# Side-chain choices in a minibinder for a WLM domain protein

The target is a WLM domain-containing protein from Heyndrickxia, possibly just one domain of it. Its binding site combines a glycine-rich loop, lysine-bearing strands and helices with nonpolar side chains.

Target sequence: MDKGDRGILQIREMATELLKNAGCTAHLKIKKQFPGGRLVGGKYHPHTDTITLYIETIRRQCELLFGSCEWFLPYATIVLAHEIGHAMDENLPLLSAAFEESGHLPEKQALALTIEQNAWDFAGQLIPVHLEPLFQKIMDESLSAYRQPVMAGAY

Starting 65-residue minibinder: MTLEELRELAERNNRENFFVFEYGDGESGYFDPDDILAYAVAFAEGDDDLDDDERRAAEEFLAAQ

In silico complex, binder last:
């Protein structure tokens, strides 16, 4: 069993407990990387009620943000908590429909920010207090793209 | 569009959207445009790790080019 397999086992154990504690019944997939080299650590698929974690992408994000993989498991926990936030968001169907129907980029960006903020708000309730500094940094990095001025390229 | 042009476009978008956490649903045909570019690159490079809806989105994007 190589290092990747042990990391996957730790992730599955963490995920089972976190999903149970959240009361979340979403299905879990574990993949190596997000396709095409994009740095996406996790994704929630509403139609199939499935959360996918991209383990090597998460490992890469952790290295880029913190300079090492020392925090890999706490980092993956926070990514999963965020995706659980999507799965548990009762407003996601309505917000997602509004996003898809909008033909106006500033409106679409504001809706995307709302959706992501809702997920981070829920994730914050799941995270142990001692991880709060880590959580805040990851959340701020995630939300920075959604908080950029829309007027620069929107119309 | 050539594979090289596709890669350059996807790389530019990756630099703008560092650390992305997402939701998405392929059943209605919705995907983030940046995800579609990433799927198209993966498809063109022969990556077998695409789900069926991701592969379909990549094929449709490439066919429209």
């Amino acid at each position: 069993m190589d290092k990747g397999d042990r990391g996957i086992l730790q992730i599955r154990e963490m995920a089972t407990e976190l999903l149970k504690n959240a009361g979340c019944t979403a299905h879990l997939k574990i993949k190596k990387q997000f396709p095409g080299g994009r740095l996406v650590g996790g994704k929630y698929h509403p139609h199939t009620d499935t959360i996918t974690l991209y383990i090597e992408t998460i490992r890469r994000q952790c290295e880029l943000l913190f300079g090492s993989c020392e925090w890999f498991l706490p980092y993956a926990t926070i990514v999963l908590a965020h995706e659980i936030g999507h799965a548990m968001d009762e407003n996601l169907p309505l917000l997602s429909a509004a996003f898809e129907e909008s033909g106006h980029l500033p409106e679409k960006q504001a809706l995307a920010l709302t959706i992501e903020q809702n997920a981070w708000d829920f994730a914050g309730q799941l995270i142990p207090v001692h991880l709060e500094p880590l959580f805040q940094k990851i959340m701020d990095e995630s939300l920075s793209a959604y908080r950029q001025p829309v007027m620069a390229g929107a119309y | 569009m050539t594979l090289e042009e596709l890669r350059e476009l996807a790389e530019r978008n990756n630099r703008e959207n560092f650390f992305v956490f997402e939701y998405g649903d392929g059943e209605s045909g919705y995907f983030d445009p940046d995800d579609i570019l990433a799927y198209a690159v993966a498809f063109a490079e022969g990556d077998d790790d695409l789900d069926d809806d991701e592969r379909r989105a990549a094929e449709e994007f490439l066919a429209a080019q």

All structures and changes in binding described here come from computation, not experiment. Each mutant is made from the best design so far, called the working design, and compared with it.

## 1. Position 42

Q: What happens on changing alanine 42 to glutamate in the binder's second helix?

A: Computed binding goes down. Ala42 rests against target Pro35, whereas the glutamate cannot be placed reliably. A long, charged side chain probably suits this nonpolar spot poorly.

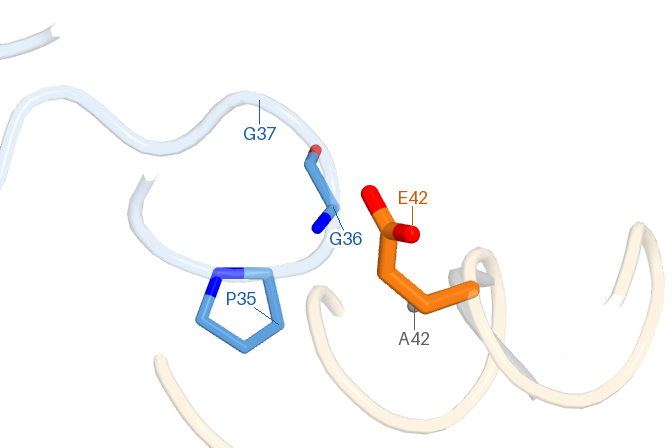
Alanine 42 to glutamate, with the old side chain gray, the new one orange, and target Pro35, Gly36 and Gly37 blue. Each close-up shows one of several predicted models, with close polar atoms joined by dashes; the text follows the consensus of the predictions, so the two can differ.

## 2. Position 50

Q: How does leucine 50 to valine, in a binder loop, fare?

A: It scores below the working design. Leu50 also lies against target Pro35. Valine may be too short to do the same, though its modelled position is uncertain.

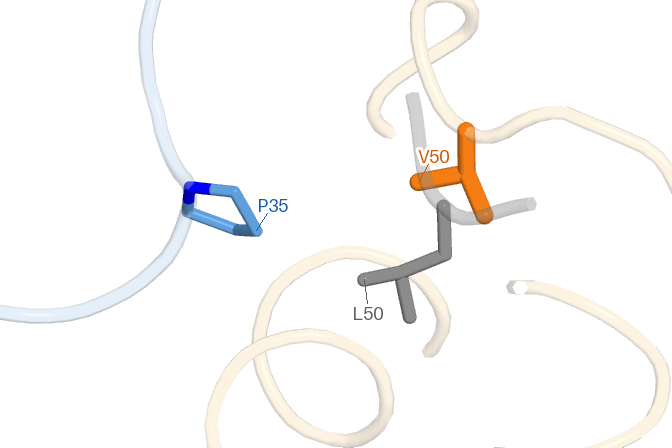
Leucine 50 to valine, with target Pro35.

## 3. Position 51

Q: What does the loop mutation aspartate 51 to glutamate do?

A: It is expected to help, and Glu51 joins the working design. Both acids form salt bridges with target Lys29 and Lys31, so the contacts alone do not explain the gain. Glutamate's extra methylene may let it reach the lysines more comfortably.

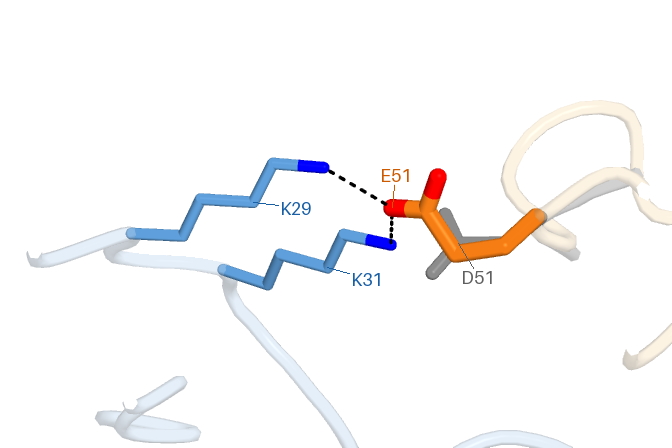
Aspartate 51 to glutamate, with target Lys29 and Lys31.

## 4. Position 22

Q: What follows from changing glutamate 22 to glutamine in the binder's long loop?

A: Computed binding is about level, so Glu22 stays. The salt bridge to target Arg38 goes, but glutamine keeps the contact with target Val40 and the backbone hydrogen bonds to Gly42 and Tyr44, and also touches Lys43. New contacts from binder Phe19 to target Glu141 and binder Ser28 to target Pro46 may help offset the lost charge.

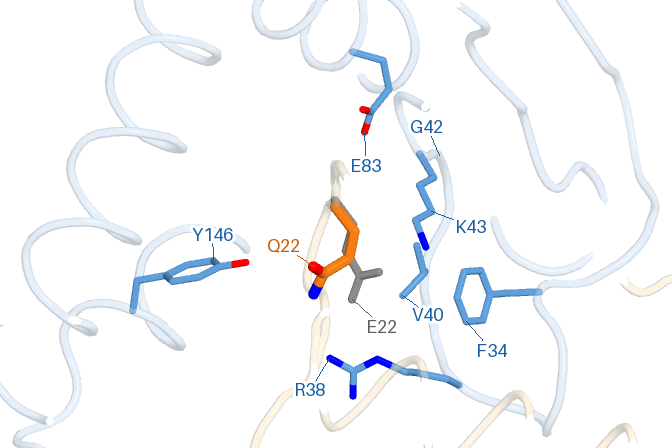
Glutamate 22 to glutamine, with target Arg38, Val40, Gly42 and Lys43.

## 5. Position 22

Q: How does glutamate 22 to leucine compare?

A: This mutation is expected to hurt. The binder shifts, and Leu22 only grazes target Leu39 and Gln61, without the former salt bridge or backbone pairing. Since glutamine is tolerated, the loss of a slender polar side chain probably matters more than the loss of charge.

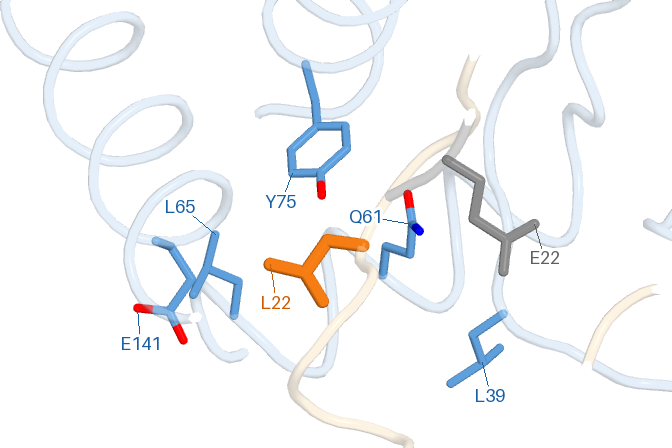
Glutamate 22 to leucine, with target Leu39 and Gln61.

## 6. Position 25

Q: Further along that loop, what is the effect of aspartate 25 to leucine?

A: The mutant scores below the working design. Asp25 sits against target His45 and His47 and hydrogen-bonds to the His47 backbone. Leucine's side chain cannot make that bond and hardly meets target Pro46 and His47. Binder Glu27 also loses touch with target His47.

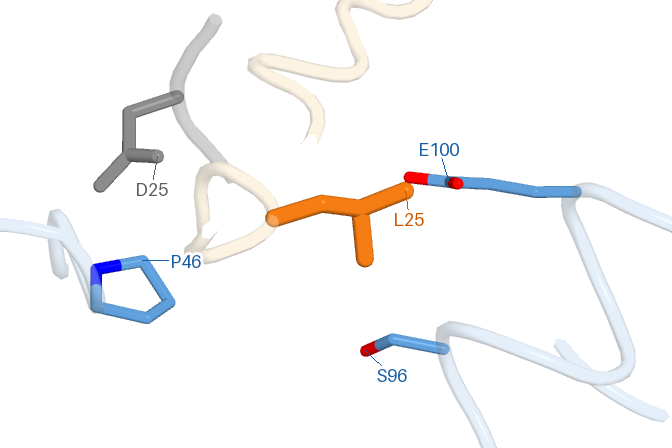
Aspartate 25 to leucine, with target Pro46, Ser96 and Glu100.

## 7. Position 25

Q: What about aspartate 25 to tyrosine?

A: Computed binding drops. The binder moves, leaving Tyr25 in faint contact with target Ile115. Binder Phe21 parts from target Val79 and His82, and binder Glu22 loses its backbone bond to target Gly42. Both replacements suggest that the small, hydrogen-bonding aspartate helps seat this loop.

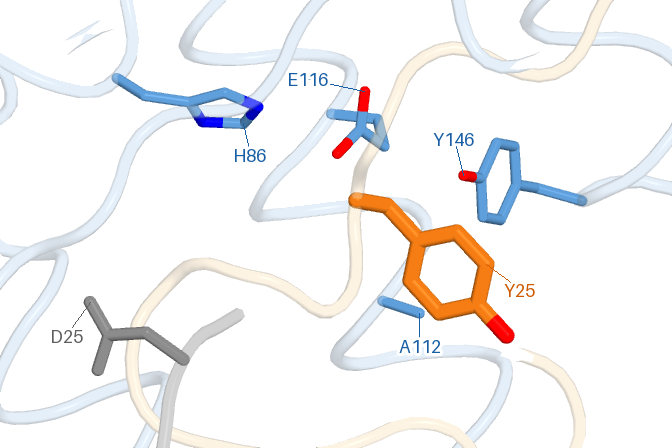
Aspartate 25 to tyrosine, with target His86, Ala112, Glu116 and Tyr146.

## 8. Position 10

Q: In the binder's first helix, what does alanine 10 to valine do?

A: Computed binding goes up sharply, and Val10 is carried forward. Alanine has no lasting contact with the target, while valine reaches target Arg38, plausibly along the nonpolar part of its side chain. Binder Asn14 now touches target Leu39 and hydrogen-bonds to its backbone, and binder Phe19 meets target Glu141, although binder Ala38 leaves target Arg38. The added bulk seems to settle this helix against the target loop.

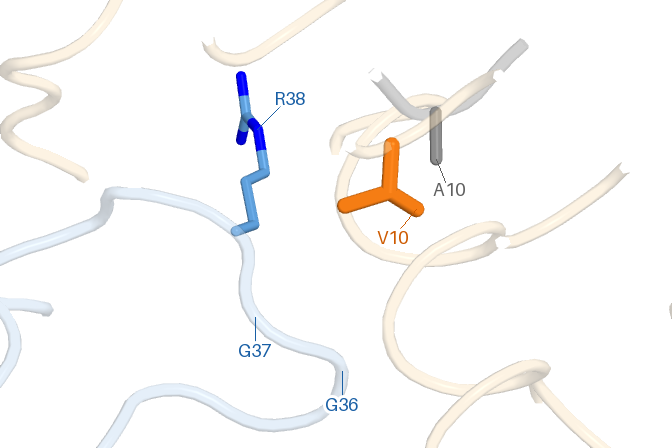
Alanine 10 to valine, with target Gly36, Gly37 and Arg38.

## 9. Position 49

Q: How does the loop mutation aspartate 49 to proline turn out?

A: It scores about the same and is not kept. Asp49 touches target Lys31 and bonds to it through the binder backbone, whereas proline only brushes target Pro35. Binder Asp48 may compensate by contacting target Pro35 and hydrogen-bonding to the target's Gly36 backbone.

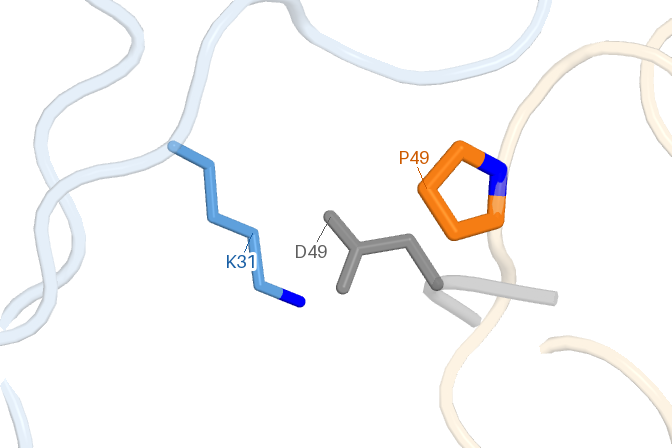
Aspartate 49 to proline, with target Lys31.

## 10. Position 18

Q: Early in the binder's long loop, what comes of phenylalanine 18 to proline?

A: The mutant scores far above the working design and replaces it. Proline gives up the ring's contacts with target Leu39, Leu64 and Leu65 but retains the backbone hydrogen bond to Gln61. Binder Phe19 trades target Ser142 for Leu64, and binder Phe21 gains target Gly41 and Gln61. Proline's restricted backbone may hold the loop in a shape that seats these neighbours better.

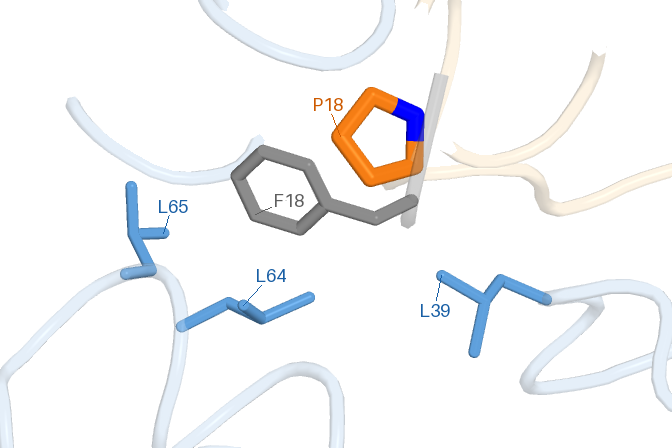
Phenylalanine 18 to proline, with target Leu39, Leu64 and Leu65.

## 11. Position 32

Q: Just before the second helix, what does aspartate 32 to arginine do?

A: Little change is predicted, and Asp32 remains. A salt bridge to target Arg38 gives way to a hydrogen bond with target Tyr146. The target's Arg38 loses contacts with binder Val20, Glu22 and Asp34 but gains others with Asn13, Asn14 and Asn17, an exchange that may roughly balance.

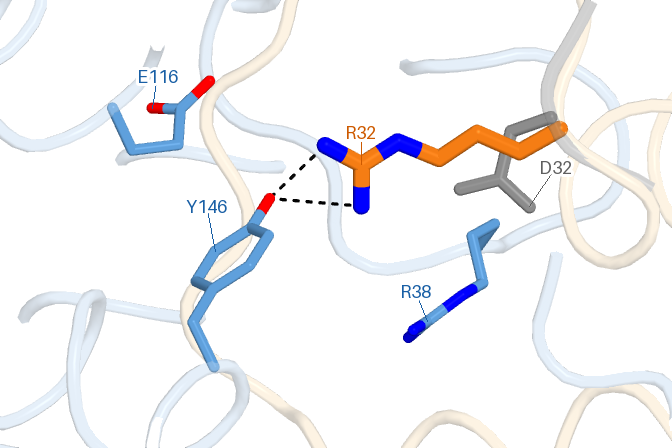
Aspartate 32 to arginine, with target Arg38, Glu116 and Tyr146.

## 12. Position 35

Q: Within the second helix, how does aspartate 35 to proline fare?

A: It is expected to hurt. Asp35 lies against target Phe34 and forms salt bridges with Arg38 and Lys43. Proline keeps only a trace of the Phe34 contact, and binder Glu22 loses its bridges to the same target residues. Besides removing a charge, proline may strain the helix.

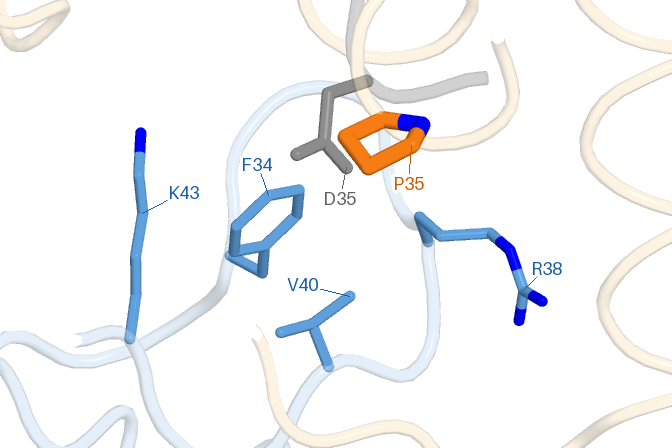
Aspartate 35 to proline, with target Phe34, Arg38 and Lys43.

## 13. Position 19

Q: In the long loop, what is the effect of phenylalanine 19 to asparagine?

A: Computed binding goes down steeply. Phe19 nestles among target Gln61, Leu64, Leu65 and Glu141, while Asn19 only skims target Arg38 and Leu39 in a shifted complex. Binder Val10 and Asn14 lose their holds on target Arg38 and Leu39, respectively. A small amide apparently cannot replace the ring as an anchor.

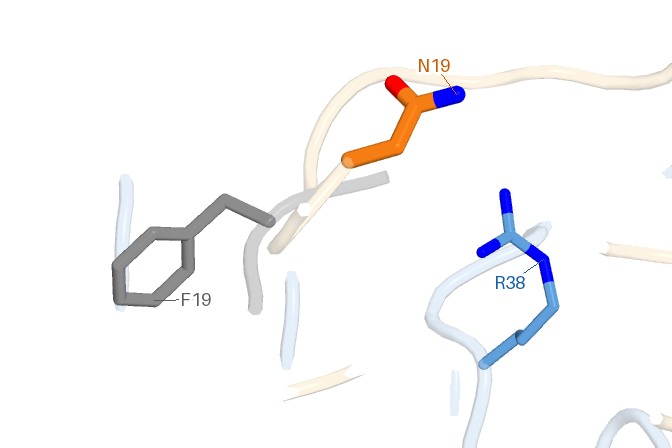
Phenylalanine 19 to asparagine, with target Arg38.

## 14. Position 22

Q: In the same loop, what happens with glutamate 22 to tyrosine?

A: This mutant scores below the working design. Tyrosine preserves the contact with target Val40 and the backbone pairing with Gly42 and Tyr44, but loses the salt bridges to Arg38 and Lys43 and a backbone bond to Glu83. Glutamine's neutral result, though in an earlier working design, suggests that the ring's bulk is part of the cost.

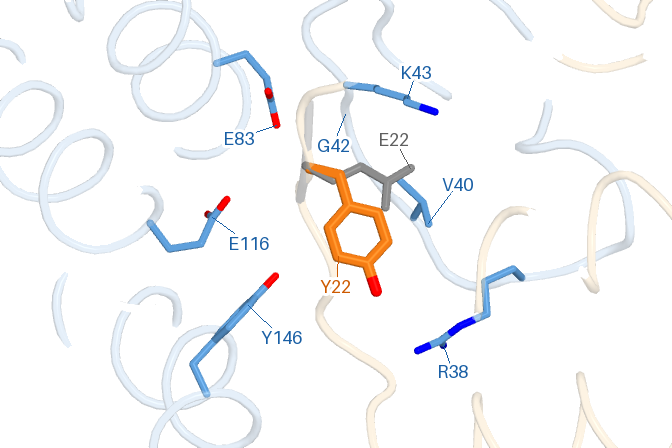
Glutamate 22 to tyrosine, with target Arg38, Val40, Lys43 and Glu83.

## 15. Position 38

Q: What does alanine 38 to threonine do in the binder's second helix?

A: Computed binding falls. Threonine keeps alanine's contact with target Gly36, hydrogen-bonds to the target's Pro35 backbone and reaches target Arg38. However, binder Val10 loses that arginine, so the new contacts may displace a more useful one.

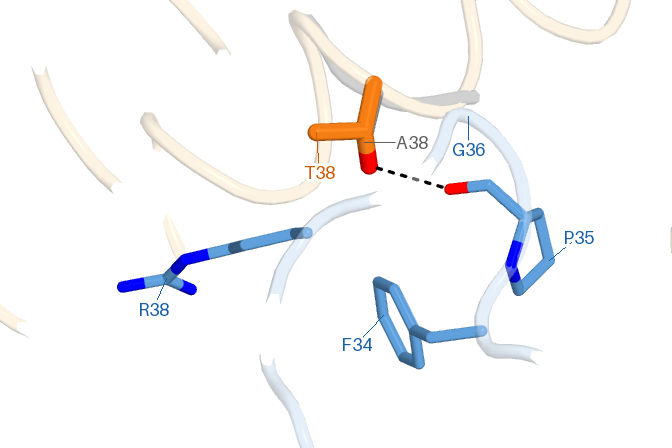
Alanine 38 to threonine, with target Pro35, Gly36 and Arg38.

## 16. Position 19

Q: How does the loop mutation phenylalanine 19 to lysine compare?

A: It is expected to hurt greatly. The binder shifts, and lysine leaves the ring's site on the target helices, making only glancing contact with target Arg38 and Leu39. Binder Val10 and Asn14 again lose those same target residues. A new salt bridge from binder Glu54 to target Lys43 appears too little to make up for the missing nonpolar anchor.

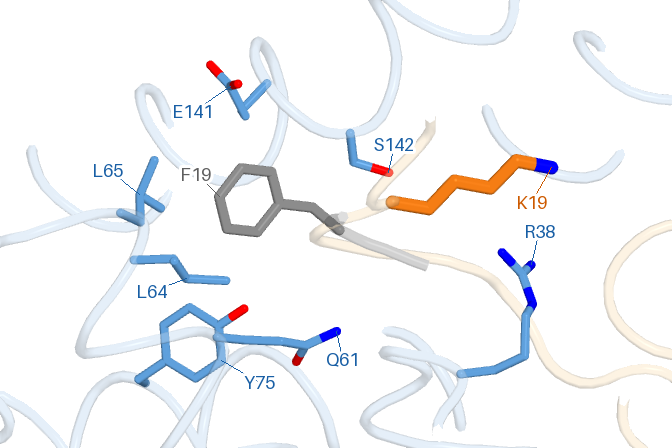
Phenylalanine 19 to lysine, with target Arg38, Gln61, Leu64, Leu65 and Glu141.

## What this target wants from a binder

The best design overall is mutant 10, which combines aspartate 51 to glutamate, alanine 10 to valine and phenylalanine 18 to proline. Its predicted binding is far above that of the start, and its interface is modelled with confidence.

Final sequence: MTLEELRELVERNNRENPFVFEYGDGESGYFDPDDILAYAVAFAEGDDDLEDDERRAAEEFLAAQ

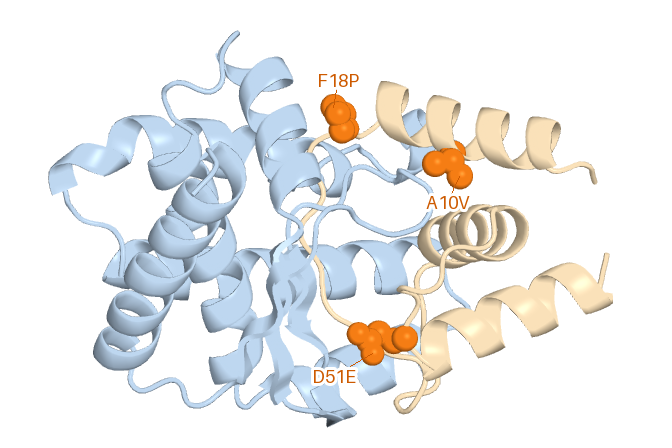
The final complex, with the target pale blue, the binder pale orange and the side chains that differ from the start as orange spheres.

The predictions favor a binder loop whose residues 20, 22 and 24 pair backbone to backbone with the target stretch from Leu39 to Tyr44, while binder Phe19, Phe21 and Tyr23 press rings against the target helices. Of those rings only Phe19 is varied here, and its polar or charged replacements bring the largest computed losses. The loop does best with proline at 18, glutamate or glutamine at 22 and aspartate at 25. Leucine and tyrosine are best avoided at both 22 and 25.

Around the target's glycine-rich loop, the models prefer valine at binder position 10, small alanines at 38 and 42, and leucine at 50. They disfavor threonine at 38, glutamate at 42 and valine at 50. For charge pairing, they favor binder Asp35 over proline opposite target Arg38 and Lys43, and binder Glu51 over the shorter aspartate opposite target Lys29 and Lys31. Binder positions 32 and 49 appear more forgiving, each tolerating the one replacement tried.